Interviewer: How does the starting nanobody sit on its target, a bacterial HEPN domain-containing protein?

Target: MKTKSEHISFWVEQSIDDWKAVHTLFNGKNYLQSLFFAHLVVEKLCKSVWIKYNTENVPPRTHNLVFLLSSTPIKLAEEKSEFLLTLNRFQLEGRYPDYLTKIQNICTEEFASSIINSTNELRIWLLENLQ

Starting binder: DVQLVESGGGLVQPGGSLRLSCAASGFTSRNVILGWFRQAPGKEREFIGAILLLLDITYYAVSEKGRFTISRDNSKNTLYLQMNSLRPEDTAVYYCAAIVLGPESSPDGLNDYWGQGTLVTVSS

The two are predicted to dock like this:
């Protein structure tokens, strides 16, 4: 039977693997896919934080980053909340072709680099909240 | 409602400069990409550059060679395109466009909005 700490570690470890994928995909010029993994990194860290502050060890089955953190005592500055909404746009599972075409067109190298940098700031902040 | 209105187009001589404006309104948050596109006769629409308002980050198409500068008025939602050293091949209809990244208004949609365009003609 896994402890709460082991449940948290599982999600954190998965986010580390996804973070490596962000950089591999970016270096390969697969910018949209890189940002999909940036979303997954933050989602998994949000689930880790959710487990820390809730009695249950199984987080909600959702991709909604703002919702995950709303169930914790963590207070988000408006800028962080808005950035979580930006990252939600890169949750690509189940999106229709028209959506995927439009989101692909905005994923230039400079745009993706900027999102990745802001994602790293948020990632570090979330990890700090786990300690 | 989101509205985009371009202005400032016209006839200009080669080597001249022109500043286009895009009056943008109806956004509920700064989680928006505002950008410029152009479409020359017989060609596909071409991305010029954009600002992600949330992060205050300006970025340009890879092909952009530094003659065009995007800026905005912080006191108004007005996006500018400063075009310098204009050439006849810059003749096009210039469009302002917005992509809203904030709360999803359609479960699986990504809403984009387009102005009507403003014509720039670069000719002797």

Designer: All structures and binding outcomes here are computed predictions, not measurements. Numbering is sequential along each chain. The binder's CDR1 and CDR2 loops cover a helical surface around target Glu82, Phe83 and Phe111, while CDR3 reaches target Arg89, Tyr99 and Lys102. Each variant is compared with the template, the best design so far.

Interviewer: What does swapping binder glycine 109 to proline do?

Designer: It greatly impairs predicted binding. Glycine's backbone hydrogen-bonds to target Arg89, and the variant has no reliable placement. Proline may restrict the shape of CDR3.

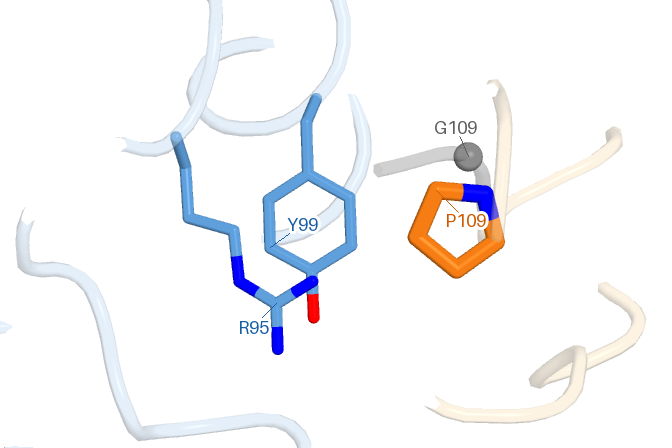
Glycine 109 to proline, with the old residue gray, the new orange, and target Arg95 and Tyr99 blue. These views use one predicted model apiece and draw its polar contacts as dashes; some don't hold up in repeat predictions, and the text doesn't count them.

Interviewer: How would you classify proline 103 to serine?

Designer: As strongly reducing predicted affinity. This CDR3 proline only grazes target Leu85 and Arg89, yet with serine the binding arrangement becomes uncertain. Its stiffness may matter in this template.

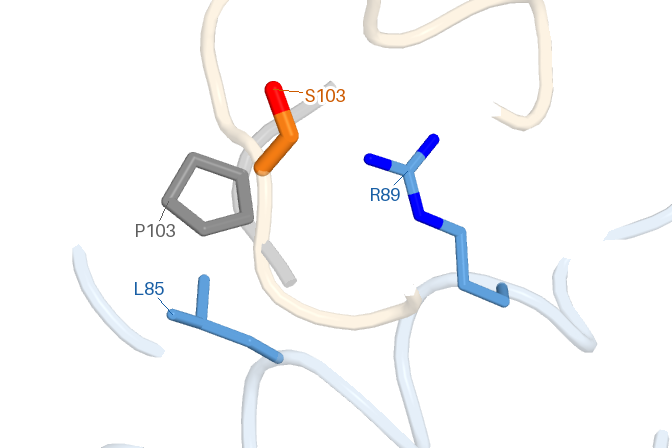
Proline 103 to serine, with target Leu85 and Arg89.

Interviewer: Does valine 100 to phenylalanine tighten binding?

Designer: Yes, predicted binding is far tighter, and this becomes the template. Valine's backbone hydrogen-bonds to target Arg89, which phenylalanine only brushes. Elsewhere, binder Leu110 loses a hydrogen bond, but binder Asn31, Phe47 and Tyr59 gain contacts with target Glu82, Thr108 and Ile106, respectively. The benefit seems indirect.

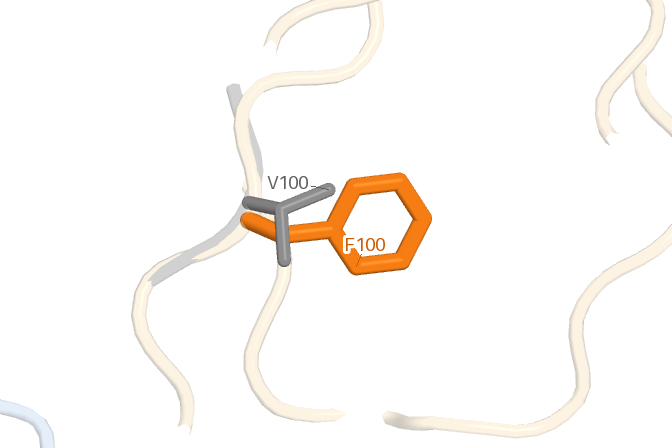
Valine 100 to phenylalanine in the binder.

Interviewer: Is aspartate 112 to glutamate favourable?

Designer: No, it is predicted to be highly unfavourable. A CDR3 salt bridge with target Lys102 gives way to simple packing. The charge is unchanged, so the extra length probably misplaces it.

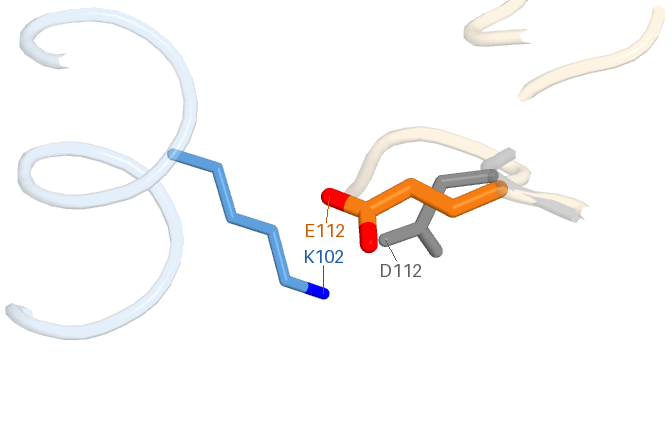
Aspartate 112 to glutamate, with target Lys102.

Interviewer: Does isoleucine 57 to tyrosine make a better binder?

Designer: No, a far worse one, as modelled. This CDR2 isoleucine rests against target Ser114, and the variant cannot be placed confidently. The ring may be too bulky.

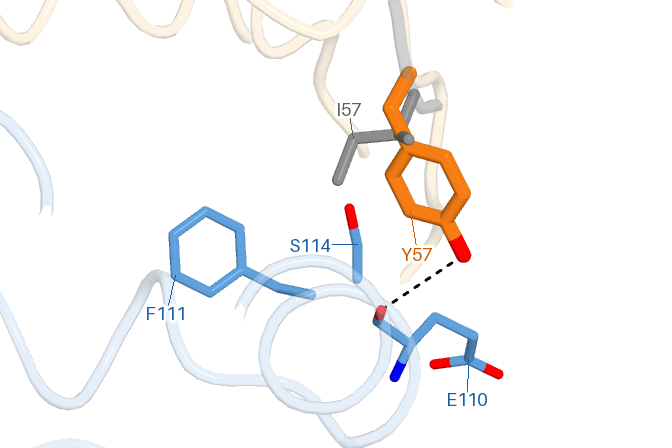
Isoleucine 57 to tyrosine, with target Glu110, Phe111 and Ser114.

Interviewer: What does proline 103 to serine do on the current template?

Designer: It improves predicted binding and is kept. Proline here lies against target Leu85, whereas serine just skims target Arg89. Two other CDR3 contacts with that arginine go, and binder Asn31 gains packing against target Glu82. The same swap hurts before Phe100 is in the binder, so that ring may change what the loop needs.

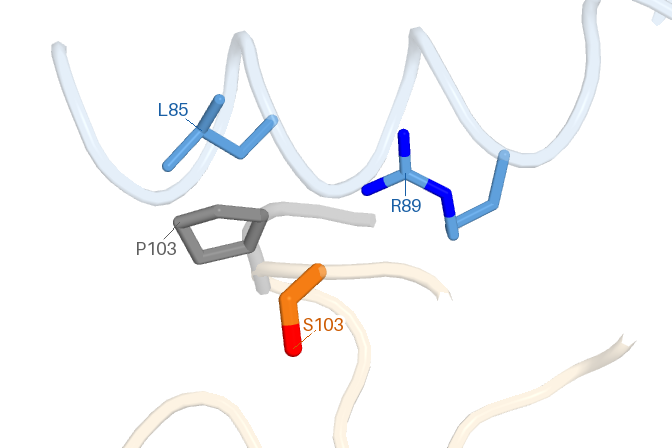
Proline 103 to serine, beside target Leu85 and Arg89.

Interviewer: How does leucine 52 to phenylalanine rate?

Designer: It enhances predicted affinity and joins the template. This CDR2 leucine hardly reaches target Phe111 and Ile115, while phenylalanine packs against target Thr86 and Phe111. The larger ring plausibly fills spare room.

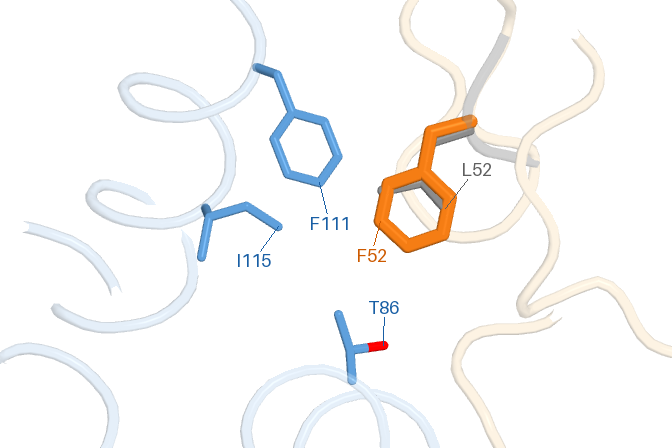
Leucine 52 to phenylalanine, with target Thr86, Phe111 and Ile115.

Interviewer: Is binding tighter with glycine 109 to serine?

Designer: No, predicted binding is essentially unchanged, so glycine stays. Glycine grazes target Tyr99, and serine adds only glancing contact with target Asp98 and Lys102. Unlike proline, it may leave the backbone enough freedom.

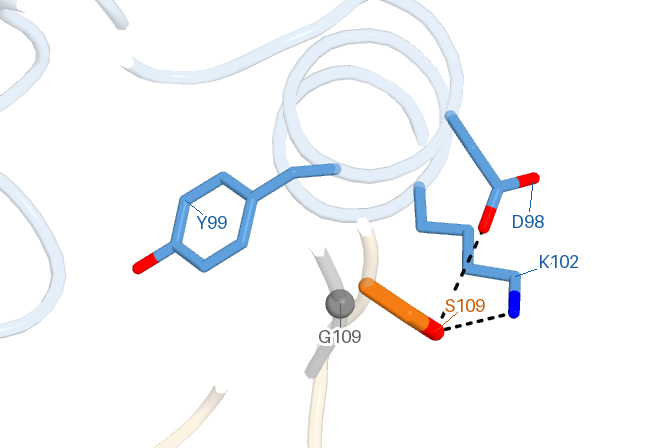
Glycine 109 to serine, with target Asp98, Tyr99 and Lys102.

Interviewer: Is leucine 55 to aspartate a favourable swap?

Designer: No, the prediction is very unfavourable. This CDR2 leucine covers target Phe83, Ser114 and Ser118, and the variant finds no dependable fit. Burying a charge beside an aromatic ring is probably costly.

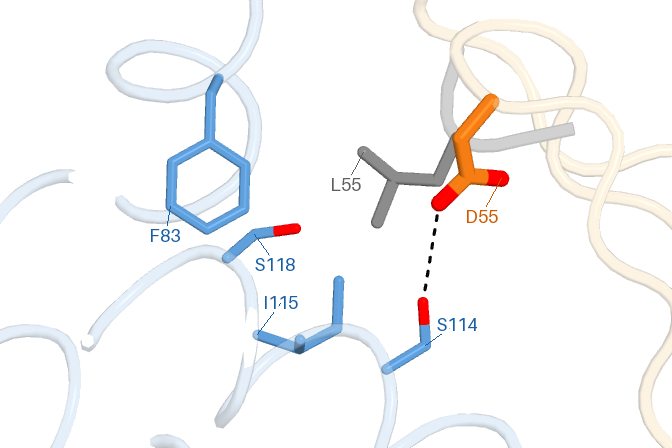
Leucine 55 to aspartate, with target Phe83, Ser114, Ile115 and Ser118.

Interviewer: Does leucine 110 to phenylalanine improve the binder?

Designer: No, it is modelled as no different, and leucine stays. Both CDR3 side chains contact target Tyr99, Lys102 and Ile103, so the patch seems to accept either hydrophobic shape.

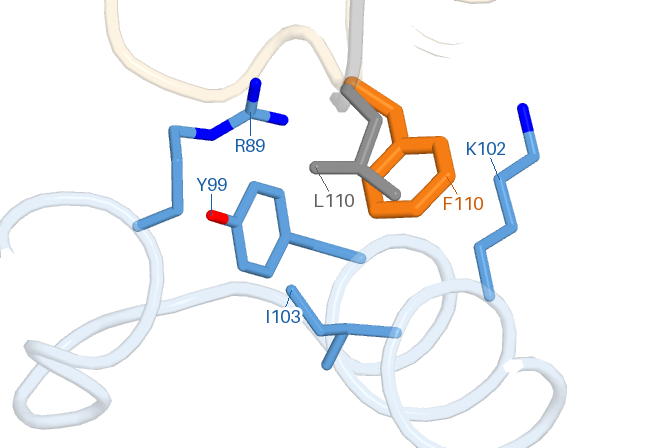
Leucine 110 to phenylalanine, with target Arg89, Tyr99, Lys102 and Ile103.

Interviewer: What follows from asparagine 31 to histidine?

Designer: Severely impaired binding is predicted. This CDR1 asparagine hydrogen-bonds to target Thr86 and to both the backbone and side chain of target Glu82. Histidine keeps the threonine bond but merely packs against target Glu82 and Leu85, suggesting that its ring cannot reproduce the amide's geometry.

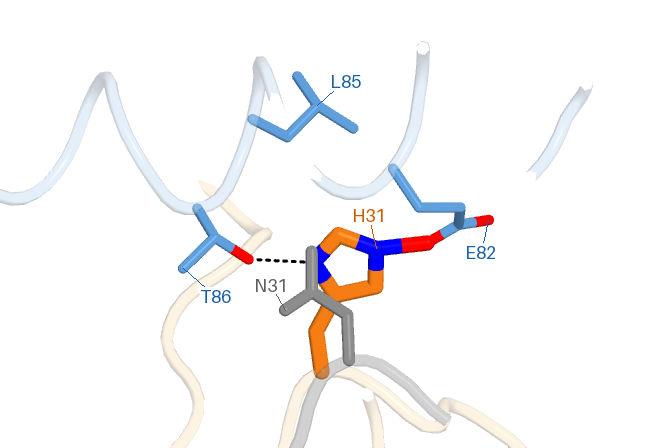
Asparagine 31 to histidine, with target Glu82, Leu85 and Thr86.

Interviewer: How would you class leucine 54 to histidine?

Designer: As sharply reducing expected affinity. Both residues touch target Glu82 and Phe83, but neighbouring binder Leu55 loses contact with target Phe83 and Ser118, and binder Leu101 loses its backbone bond to target Arg89. A more polar ring may unsettle CDR2.

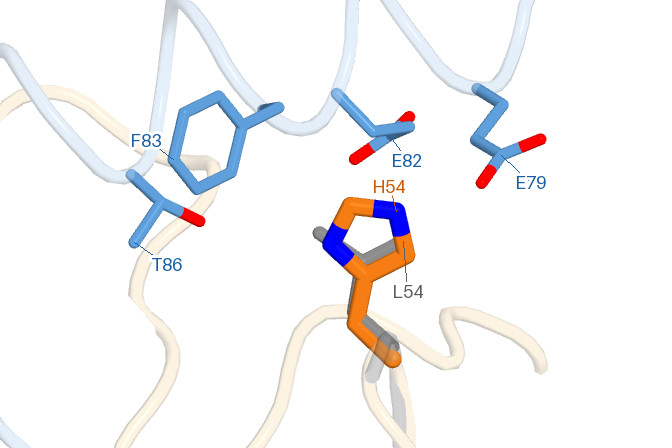
Leucine 54 to histidine, with target Glu79, Glu82, Phe83 and Thr86.

Interviewer: Does the glycine 102 to phenylalanine variant bind more tightly?

Designer: No, predicted binding is weaker. The ring turns a glancing CDR3 contact with target Leu85 into packing, and the loop gains other contacts. However, binder Phe47 and Leu101 lose their packing against target Ile106 and Thr86, respectively, which may outweigh those gains.

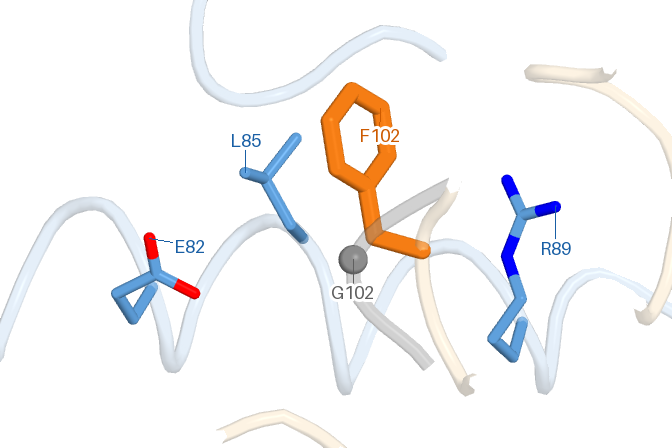
Glycine 102 to phenylalanine, with target Glu82, Leu85 and Arg89.

Interviewer: Is glycine 102 to methionine favourable?

Designer: It is predicted to be neutral, so glycine remains. Methionine also reaches target Leu85, without the losses elsewhere. A flexible chain may be easier to accommodate than a ring.

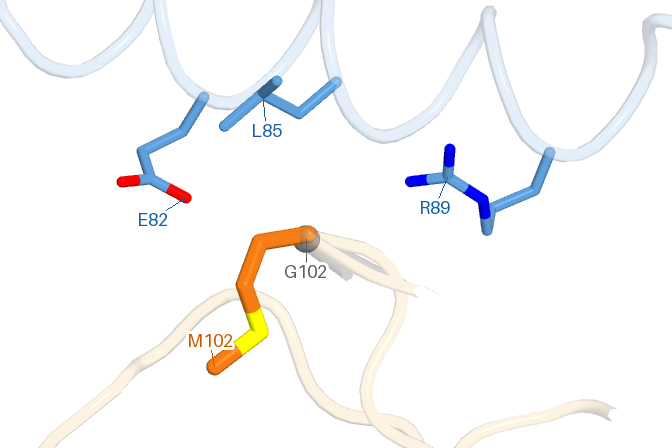
Glycine 102 to methionine, with target Glu82, Leu85 and Arg89.

Interviewer: Does aspartate 108 to phenylalanine give a better binder?

Designer: No, computed binding is about the same, and aspartate stays. In CDR3, it packs against target Tyr96 and shares a backbone hydrogen bond with target Tyr99, while phenylalanine only brushes target Arg95 and Tyr99. The contacts don't explain this tolerance.

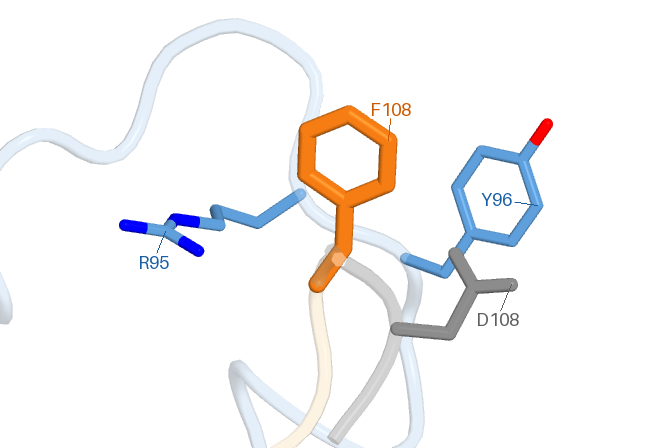
Aspartate 108 to phenylalanine, with target Arg95 and Tyr96.

Interviewer: What is the effect of tyrosine 59 to glutamate?

Designer: Predicted binding is greatly impaired. This CDR2 tyrosine hydrogen-bonds to the backbone of target Ile106 and lies against target Thr108, Glu110 and Phe111. The variant's placement is uncertain, perhaps because the ring is gone and target Glu110 repels the new charge.

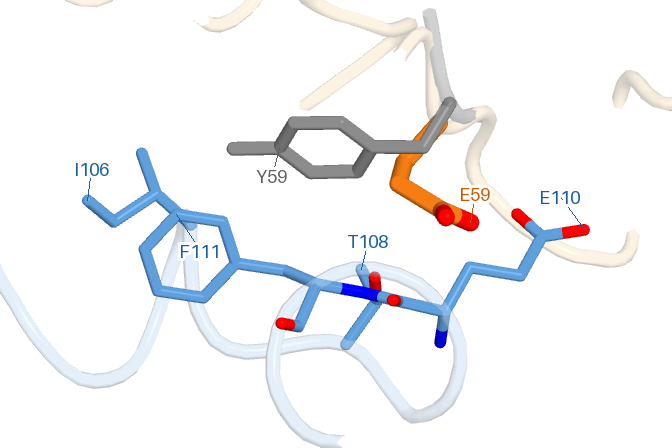
Tyrosine 59 to glutamate, overlaid on the template's pose, with target Ile106, Thr108, Glu110 and Phe111.

Interviewer: Where does tyrosine 59 to histidine fall?

Designer: It strongly reduces predicted affinity. Histidine still meets target Thr108 and Phe111, but loses the bond to target Ile106 and the packing against target Glu110. The smaller ring probably lacks tyrosine's reach.

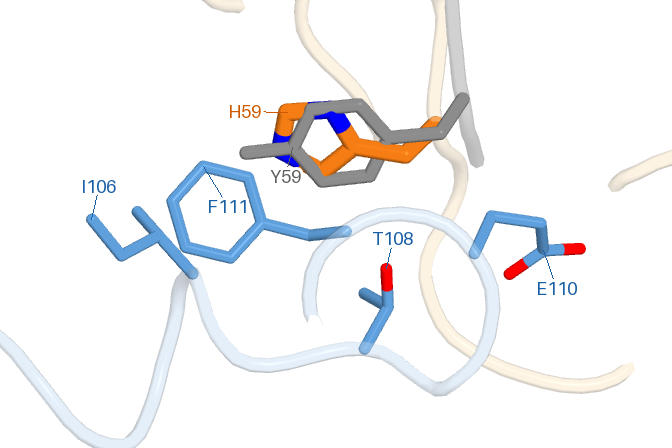
Tyrosine 59 to histidine, with target Ile106, Thr108, Glu110 and Phe111.

Interviewer: Does glutamate 104 to glycine tighten binding?

Designer: No, weaker binding is expected. This CDR3 glutamate forms salt bridges with target Arg89 and Arg95, while glycine makes no lasting contact. Losing that charge pairing is the likely cost.

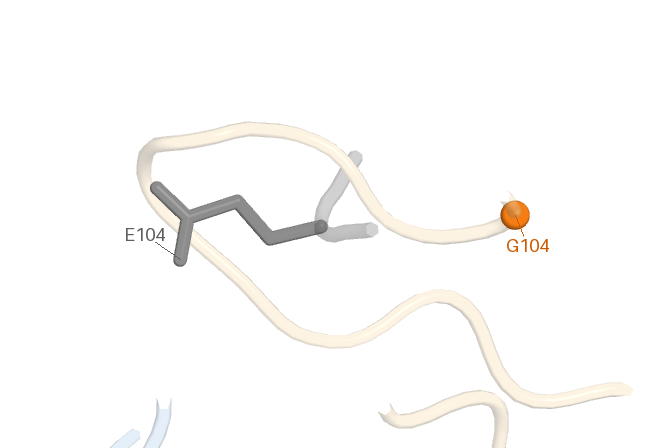
Glutamate 104 to glycine, with the template overlaid on the variant's pose.

Interviewer: Which design is best overall?

Designer: The one combining valine 100 to phenylalanine, proline 103 to serine and leucine 52 to phenylalanine. It is predicted to bind far better than the start, with a confidently modelled interface.

Final binder: DVQLVESGGGLVQPGGSLRLSCAASGFTSRNVILGWFRQAPGKEREFIGAIFLLLDITYYAVSEKGRFTISRDNSKNTLYLQMNSLRPEDTAVYYCAAIFLGSESSPDGLNDYWGQGTLVTVSS

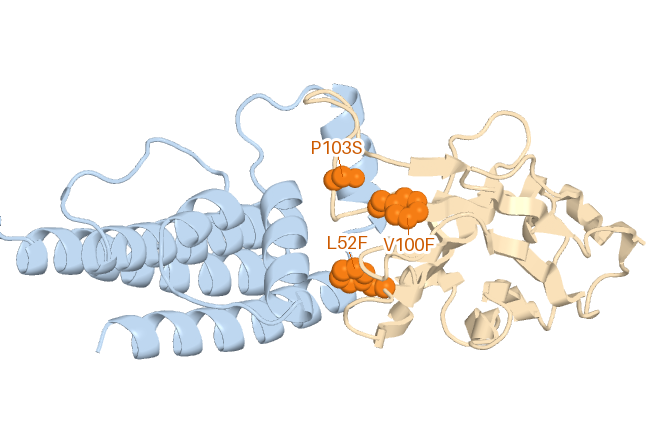
The final complex, with the target pale blue, the binder pale orange and the changed side chains as orange spheres.

Interviewer: What does this target want from a binder?

Designer: The predictions favour a hydrophobic CDR2 face over target Phe83 and Phe111, built from binder Phe52, Leu54, Leu55 and Ile57, with Tyr59 supplying both a ring and a hydrogen bond. Around it they favour well-fitted polar partners: binder Asn31 for target Glu82 and Thr86, binder Glu104 for target Arg89 and Arg95, and the short binder Asp112 for target Lys102.

In the binder's CDR3, they favour Phe100 together with Ser103, and either leucine or phenylalanine at 110. They disfavour proline at 109, aromatic bulk at 57 or 102, polar or charged replacements at 54 and 55, and swaps that sacrifice the hydrogen bonds or salt bridges at 31, 59, 104 and 112.